The surface that this nanobody covers is a largely helical patch on a bacterial helix-turn-helix domain-containing protein. It brings together a stretch from the middle of the chain, with its adjoining loops, and helical residues near the C-terminus. Aliphatic side chains lie there among asparagines, threonines and several charged groups.

Target sequence: MPTSILTTDDLYDFKLELLRELKKLLQDKAPTAIKKYLKSAEVMEMLQISPGTLQNLRINGTLPYTKIGGIILYEYEEILRILQENKVAS

Starting nanobody sequence: QVQLVESGGGLVQAGDSLRLSCAASGRTLGILSMGWFRQAPGKERERVASIVRSNGRIDYADSVKGRFTISRDNAKRTLYLQMNTLKPEDTAVYYCAAFHLRKGYYWGQGTQVTVSS

Predicted complex (target, then binder):
Amino acid sequence: MPTSILTTDDLYDFKLELLRELKKLLQDKAPTAIKKYLKSAEVMEMLQISPGTLQNLRINGTLPYTKIGGIILYEYEEILRILQENKVAS
Amino acid sequence: QVQLVESGGGLVQAGDSLRLSCAASGRTLGILSMGWFRQAPGKERERVASIVRSNGRIDYADSVKGRFTISRDNAKRTLYLQMNTLKPEDTAVYYCAAFHLRKGYYWGQGTQVTVSS
Repeated sequence: MPTSILTTDDLYDFKLELLRELKKLLQDKAPTAIKKYLKSAEVMEMLQISPGTLQNLRINGTLPYTKIGGIILYEYEEILRILQENKVAS
Repeated sequence: QVQLVESGGGLVQAGDSLRLSCAASGRTLGILSMGWFRQAPGKERERVASIVRSNGRIDYADSVKGRFTISRDNAKRTLYLQMNTLKPEDTAVYYCAAFHLRKGYYWGQGTQVTVSS
């Protein structure tokens, strides 16, 4: 008798299992490091700098950036790297 | 305030090499990167090469990639530019630069490089 009755409990259980597997799959398929990106306004606020200073950071190669659809994005970890002091004494 | 003094410029033939030096003195706190710029007569000053102070990341202008090498000696507080396979279009005044996040650029006085054909 191949009768299976789907109860509301079965549906909730399936939903919870599906959400767990999707969460696991997304975490397993996500980049190993989740990169946090900032827009120009966020970078200016974080560093307390002017738009002109931010432009100089881009042009002189100090701060790498990615341009997507007219939007300039900056990787948070790269900002932290350029602020770290050189540990080698001069 | 950092002070920058360039040396090593001169007149050379196409195909020759030159090594520029930039001695840095004074306070370097807040300097994020250093580099070399050049300005040919009648043209705007352009970036040639840069090095990020904290991690050593290097960037070159496309026109000099493979021919020029930027380097530094932190113990001597000196920045170098090794220029190989020089071309007449490399003729310019070369400036050492240091970029401070709050104060902007500090510049050296420049050193002339002239490449004859």

Every structure here is a prediction and every outcome comes from scoring a predicted interface, with nothing confirmed by experiment. Residues are numbered sequentially along each chain, not by an antibody scheme. Each round makes one swap in the reference, meaning the best design so far, which at first is the starting nanobody.

## Round 1: p.Leu101Tyr

Tyrosine replaces Leu101 in the binder's CDR3. The starting design has no reliable placement on the target, so the leucine's partners are unknown. Predicted affinity decreases, and the swap is dropped. The variant is not placed reliably either, leaving no contacts to explain why a larger, aromatic side chain does worse.

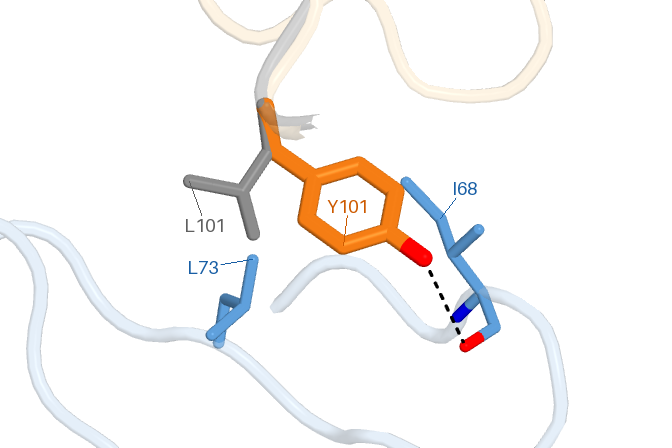
The p.Leu101Tyr swap, with the old binder laid onto the new pose, shows the old side chain in gray, the new one in orange, and target Ile68 and Leu73 in blue. Dashes in these pictures mark polar contacts in a single prediction; the discussion ignores those that don't recur across predictions.

## Round 2: p.Leu101Arg

The same leucine, still without assignable contacts, becomes a long, positively charged arginine. This design is inferior by the score. Its position remains uncertain, so a preference for a nonpolar side chain here is only a guess.

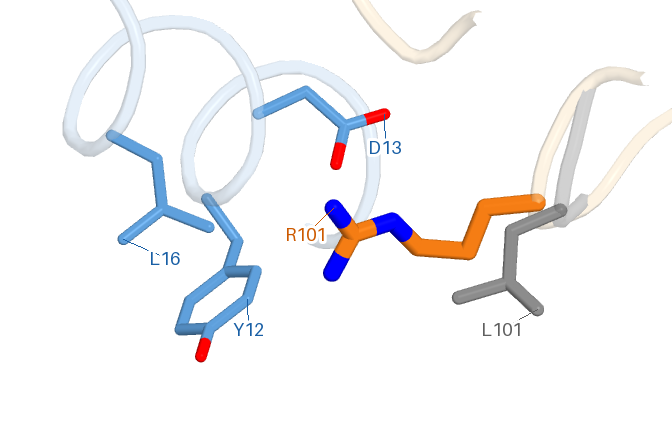
Target Tyr12, Asp13 and Leu16 appear with p.Leu101Arg, the old binder overlaid on the new pose.

## Round 3: p.Arg102Ser

Next along CDR3, Arg102, whose partners are also undefined, is shortened to serine. Predicted affinity decreases. No dependable binding mode emerges to show whether the lost charge or the lost reach matters.

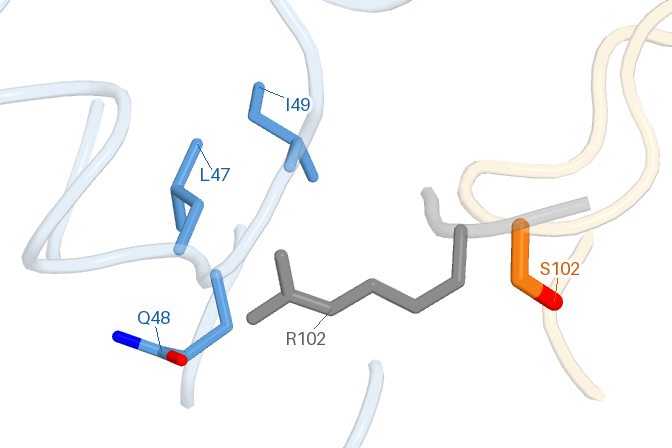
The p.Arg102Ser swap is shown beside target Leu47, Gln48 and Ile49.

## Round 4: p.Ser33Gln

In CDR1, Ser33 has no established contacts and is exchanged for the longer, still polar glutamine. By the score, the result is inferior to the reference. The extra length may be hard to accommodate, although the modelled complex is too uncertain to show it.

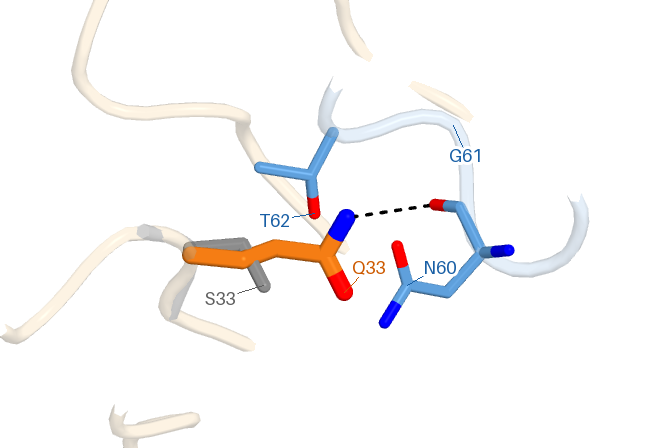
With the old binder laid onto the new pose, p.Ser33Gln is drawn near target Asn60, Gly61 and Thr62.

## Round 5: p.Leu32Asn

Leu32 of CDR1, likewise without known partners, becomes asparagine, similar in size but polar. The swap decreases predicted affinity. Placement is again unresolved, and the loss of hydrophobic surface is only a possible cause.

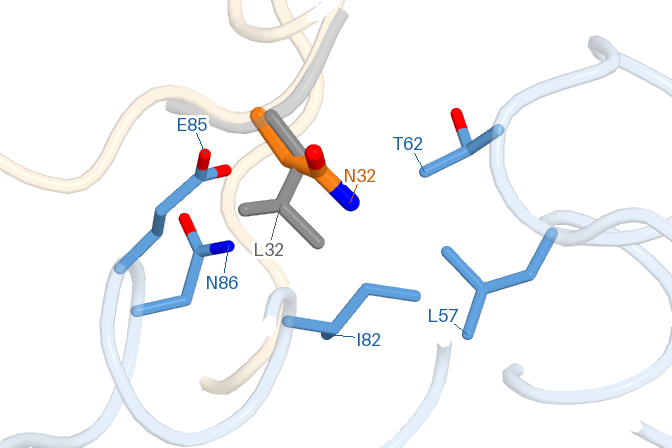
Target Leu57, Thr62, Ile82, Glu85 and Asn86 accompany p.Leu32Asn, with the old binder superposed on the new pose.

## Round 6: p.Phe99Asp

A small, acidic aspartate takes the place of Phe99 in CDR3, whose contacts cannot be assigned. The variant is inferior by the score, and the starting design remains the reference. Removing the ring or adding a charge could be responsible, but there is no trustworthy pose to separate the two.

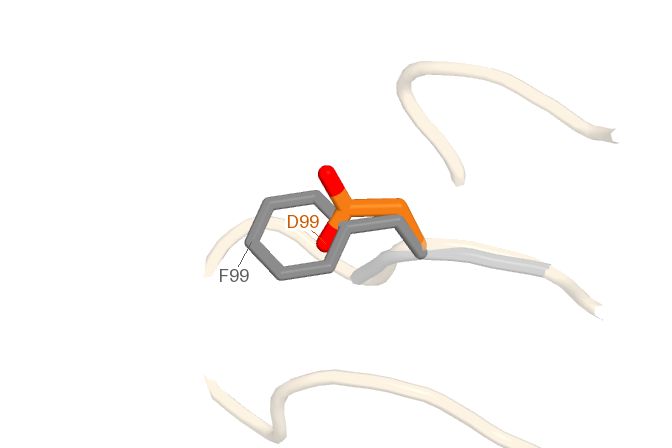
The p.Phe99Asp swap is shown with the old binder laid onto the new pose and no target residue near enough to draw.

## Round 7: p.Leu101Trp

Binder Leu101, its surroundings still undefined, becomes tryptophan, the bulkiest side chain. Predicted affinity decreases. The variant finds no settled position, but the losses with tyrosine, arginine and tryptophan together suggest that this site disfavors residues larger than leucine.

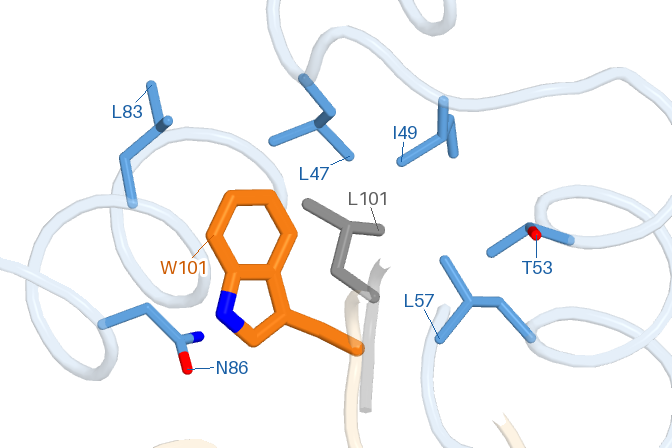
The p.Leu101Trp swap appears among target Leu47, Ile49, Thr53, Leu57, Leu83 and Asn86.

## Round 8: p.Phe99Tyr

Phe99 of CDR3, with no defined partners, gains a hydroxyl group as tyrosine. Predicted affinity increases greatly, and this design becomes the reference.

The binder now has a definite modelled position, with Tyr99 resting against target Asn56 and Leu57. Tyrosine plausibly suits this mixed surface because it keeps the ring that aspartate lacks while adding a polar tip. No hydrogen bond is identified for the hydroxyl, however, so the contacts do not fully explain the size of the gain.

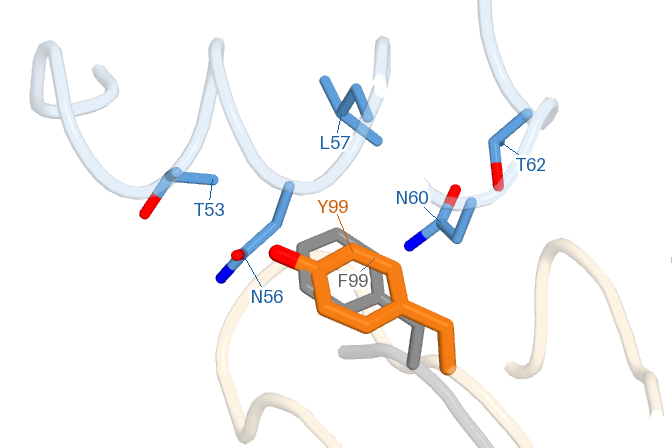
Target Thr53, Asn56, Leu57, Asn60 and Thr62 are drawn around p.Phe99Tyr.

## Round 9: p.Gly30Phe

In the Tyr99 reference, Gly30 of CDR1 only grazes target Ala89, and this swap gives it a phenylalanine side chain. The design is far inferior by the score. The binder can no longer be placed with confidence, perhaps because the ring crowds this edge of the interface or reshapes the loop.

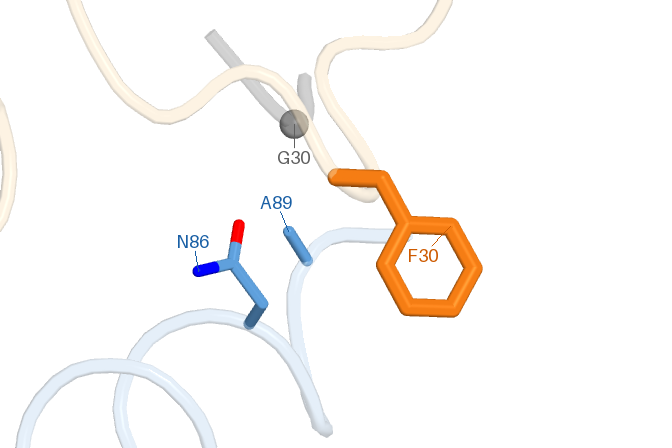
The p.Gly30Phe swap is shown with target Asn86 and Ala89.

## Round 10: p.Arg102Glu

Glutamate reverses the charge of binder Arg102, which hydrogen-bonds to the backbone of target Leu47 and Gln48. Predicted affinity decreases sharply. Glu102 makes no consistent contact with the target. Arginine can donate hydrogen bonds to backbone carbonyls, whereas a carboxylate cannot. A need for a long donor would also fit the earlier loss with serine.

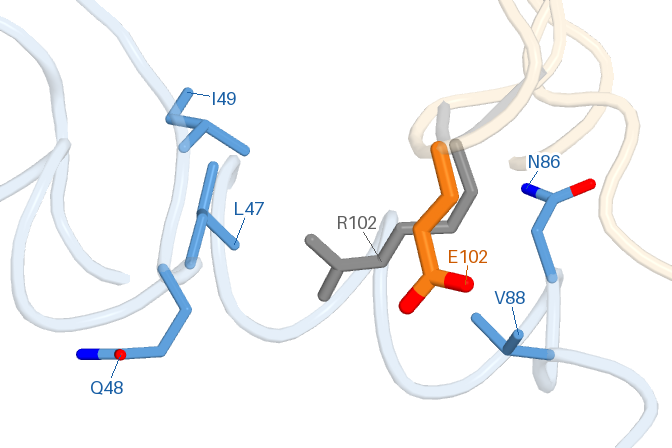
Target Leu47, Gln48, Ile49, Asn86 and Val88 appear alongside p.Arg102Glu.

## Round 11: p.Leu32Phe

Binder Leu32, now seen lying against target Thr62 and Glu85, is enlarged to phenylalanine. A large decrease in predicted affinity follows, and the binding mode becomes uncertain. Since polar asparagine also does worse, the site seems to need both leucine's nonpolar character and its modest size.

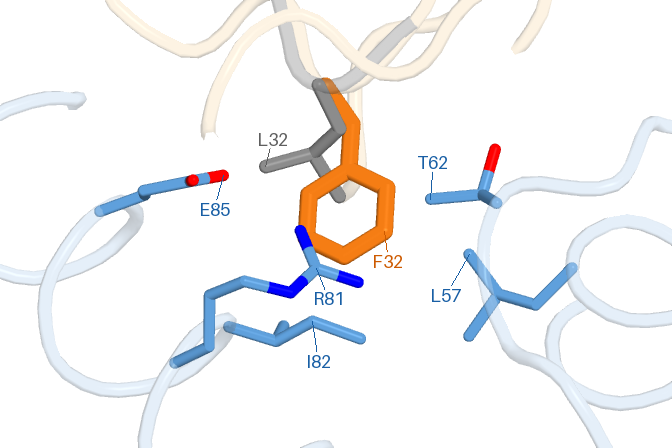
The p.Leu32Phe variant is laid onto the earlier design's pose, near target Leu57, Thr62, Arg81, Ile82 and Glu85.

## Round 12: p.Asp59Asn

Asp59 in CDR2 makes only glancing contact with target Gly61 and is swapped for its neutral counterpart, asparagine. The variant is superior by the score and becomes the reference, carrying both Asn59 and Tyr99.

Asn59 hydrogen-bonds to the backbone of target Gly61, probably because its amide supplies a donor that aspartate lacks. Other contacts shift too. Binder Tyr105 comes to rest on target Asn56, while binder Ser33 loses its packing against target Thr62 and binder Arg47 loses its packing against target Asn60. The gain may reflect the new bond, the removed charge or this wider adjustment.

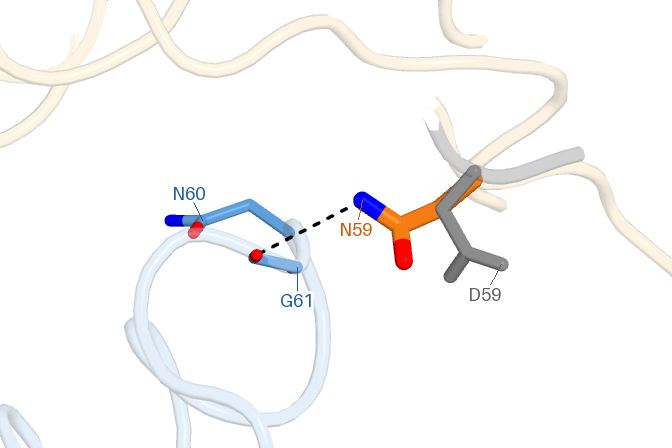
The p.Asp59Asn swap is drawn next to target Asn60 and Gly61.

## Round 13: p.Gly30Phe

Phenylalanine is tried at binder position 30 in the updated reference, where the glycine still just brushes target Ala89. Predicted affinity again decreases steeply, and the pose loses definition. The same result in two backgrounds strengthens the inference that a bulky ring fits poorly here.

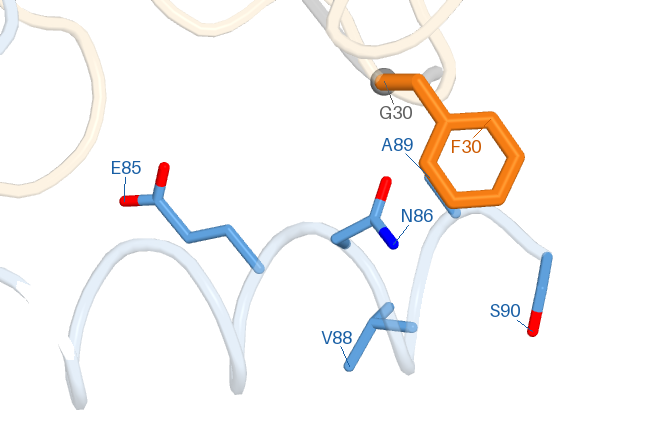
Overlaid on the earlier design's pose, p.Gly30Phe appears with target Glu85, Asn86, Val88, Ala89 and Ser90.

## Round 14: p.Asn59Tyr

Binder Asn59, hydrogen-bonded to the backbone of target Gly61, becomes tyrosine. This design is far inferior by the score and has no dependable placement. Tyrosine can also donate a hydrogen bond, but its hydroxyl sits beyond a rigid ring that is probably too large so close to the target loop.

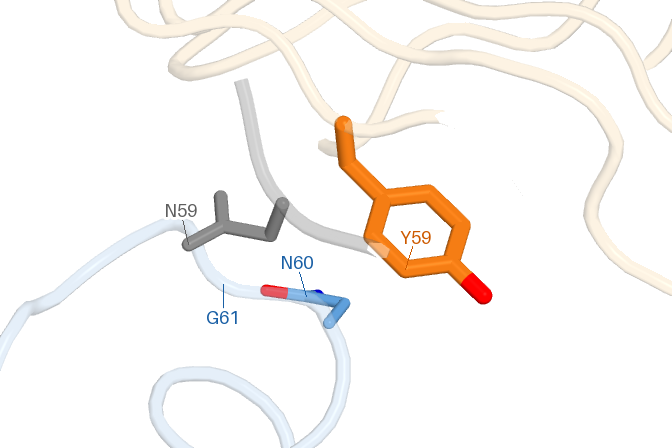
Target Asn60 and Gly61 are shown beside p.Asn59Tyr.

## Round 15: p.Arg57Val

Valine replaces Arg57 in the binder's CDR2. The arginine hydrogen-bonds to the backbone of target Gly61 and Thr62, lies against Pro64 and forms a salt bridge with Glu78, though it also sits near the like charge of target Arg81. Predicted affinity decreases.

Val57 has no lasting contact with the target, and the bond from binder Asn59 to target Gly61 disappears as well. Any relief from charge repulsion is apparently outweighed by the interactions that a short, nonpolar side chain cannot make.

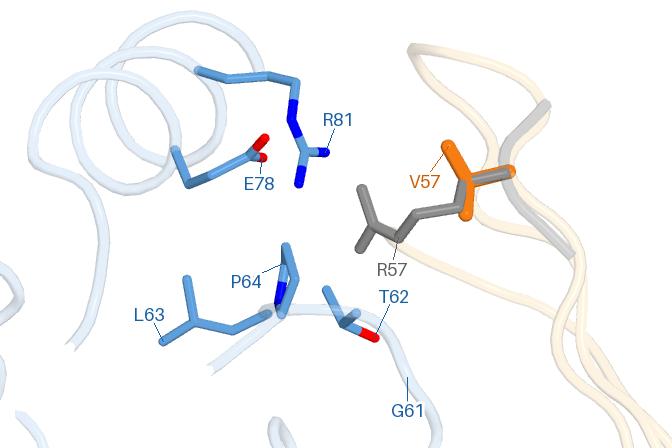
The p.Arg57Val swap appears with target Gly61, Thr62, Leu63, Pro64, Glu78 and Arg81.

## Round 16: p.Leu101Ile

In the reference, binder Leu101 nestles among target Ile49, Leu57 and Asn86. It is exchanged for its isomer, isoleucine. By the score, the variant is far inferior.

Ile101 keeps only the contact with target Ile49. Moving the branch closer to the backbone likely spoils the fit to the other partners. Taken with the three larger replacements, this suggests that leucine's shape matters and that hydrophobicity alone is insufficient.

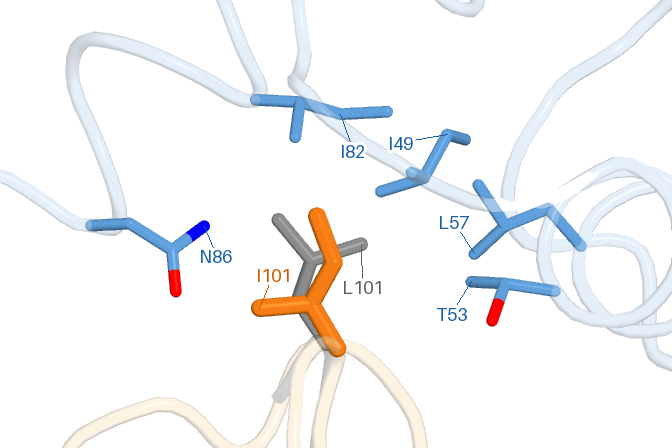
Target Ile49, Thr53, Leu57, Ile82 and Asn86 are drawn around p.Leu101Ile.

## Round 17: p.Gly30Asp

Binder Gly30, in marginal contact with target Ala89, becomes aspartate. Predicted affinity is essentially unchanged, and the reference keeps its glycine. Asp30 settles against Ala89 without evident benefit. Glycine therefore seems dispensable, which points to bulk as the likelier problem with phenylalanine.

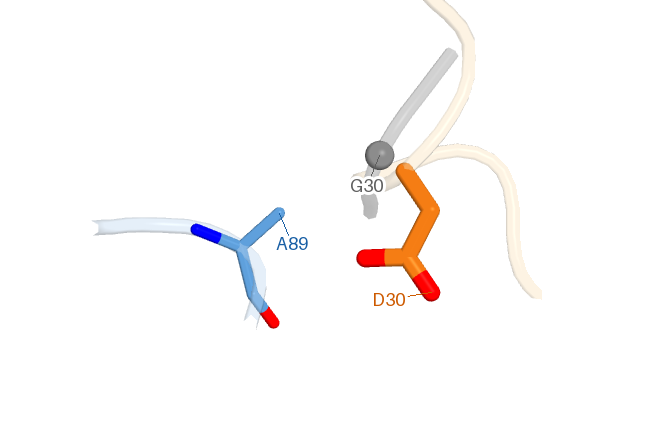
The p.Gly30Asp swap is shown next to target Ala89.

## Round 18: p.Leu29Thr

Leu29 in CDR1 leans on target Ala89 and is replaced by the smaller, more polar threonine. The two designs are about level by the score, so leucine stays. Thr29 maintains the contact, suggesting that it makes few demands on side-chain chemistry.

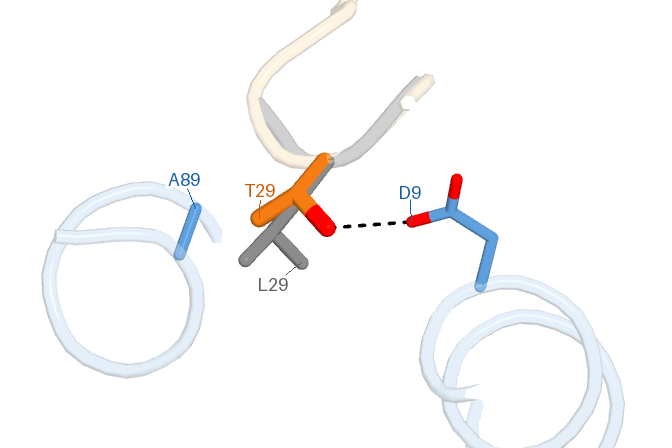
Target Asp9 and Ala89 accompany p.Leu29Thr, with the old binder laid onto the new pose.

## Round 19: p.Ser33Thr

Ser33 of CDR1, which hydrogen-bonds to target Thr62, gains a methyl group as threonine. Predicted affinity increases, and the swap is kept.

Thr33 preserves the bond to Thr62, while binder Asn59 loses its bond to the backbone of target Gly61, so the contacts alone do not explain the improvement. Branching may hold the hydroxyl in a useful orientation, in a space that the longer glutamine suits poorly.

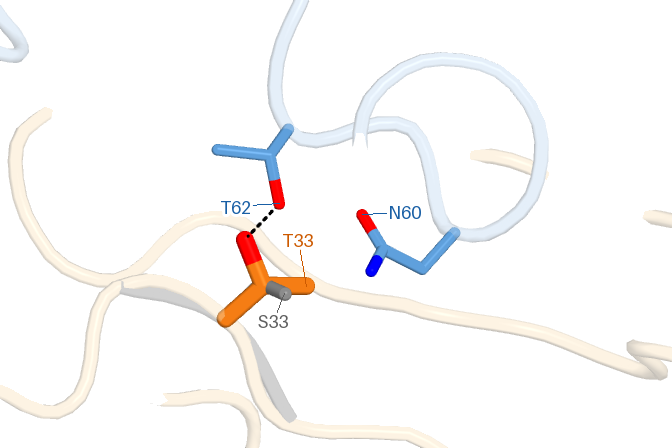
The p.Ser33Thr swap is drawn with target Asn60 and Thr62.

## The resulting design

The best design overall carries p.Ser33Thr, p.Asp59Asn and p.Phe99Tyr. It is far superior to the start by the score, and its interface is predicted with moderate confidence.

Final sequence: QVQLVESGGGLVQAGDSLRLSCAASGRTLGILTMGWFRQAPGKERERVASIVRSNGRINYADSVKGRFTISRDNAKRTLYLQMNTLKPEDTAVYYCAAYHLRKGYYWGQGTQVTVSS

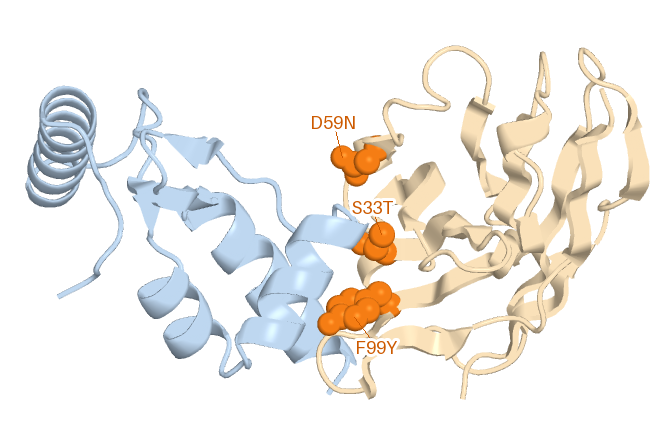
The whole final complex shows the target in pale blue and the binder in pale orange, with side chains that differ from the start as orange spheres.

## What this target wants

In CDR3, the predictions favor tyrosine at position 99 against target Asn56 and Leu57, leucine at 101 against target Ile49, Leu57 and Asn86, and arginine at 102 reaching the backbone of target Leu47 and Gln48.

Around the target loop containing Gly61 and Thr62, they favor leucine at binder position 32, a small hydroxyl-bearing residue at 33, preferably threonine, and arginine at 57, which also pairs with target Glu78. Asparagine is preferred at binder position 59, although its backbone bond is absent from the final model.

Several other binder residues contribute modelled contacts but are untested by any swap. Framework Arg47 and CDR2 Ser50 hydrogen-bond to the backbone of target Ile59 and Asn60, respectively. Binder Val52 rests on target Thr62, binder Ser54 hydrogen-bonds to target Arg81 and Glu85, and binder Tyr105 covers target Asn56 and Asn60, bonding to the latter.

The edge near target Ala89 looks more permissive, accepting threonine at binder position 29 or aspartate at 30. The predictions argue against aromatic bulk at binder positions 30, 32, 59 and 101, against altering leucine's branching at 101, and against giving up either Arg57 or Arg102. They favor small changes that keep a side chain's general shape while adding a hydroxyl, adding a methyl or turning an acid into an amide.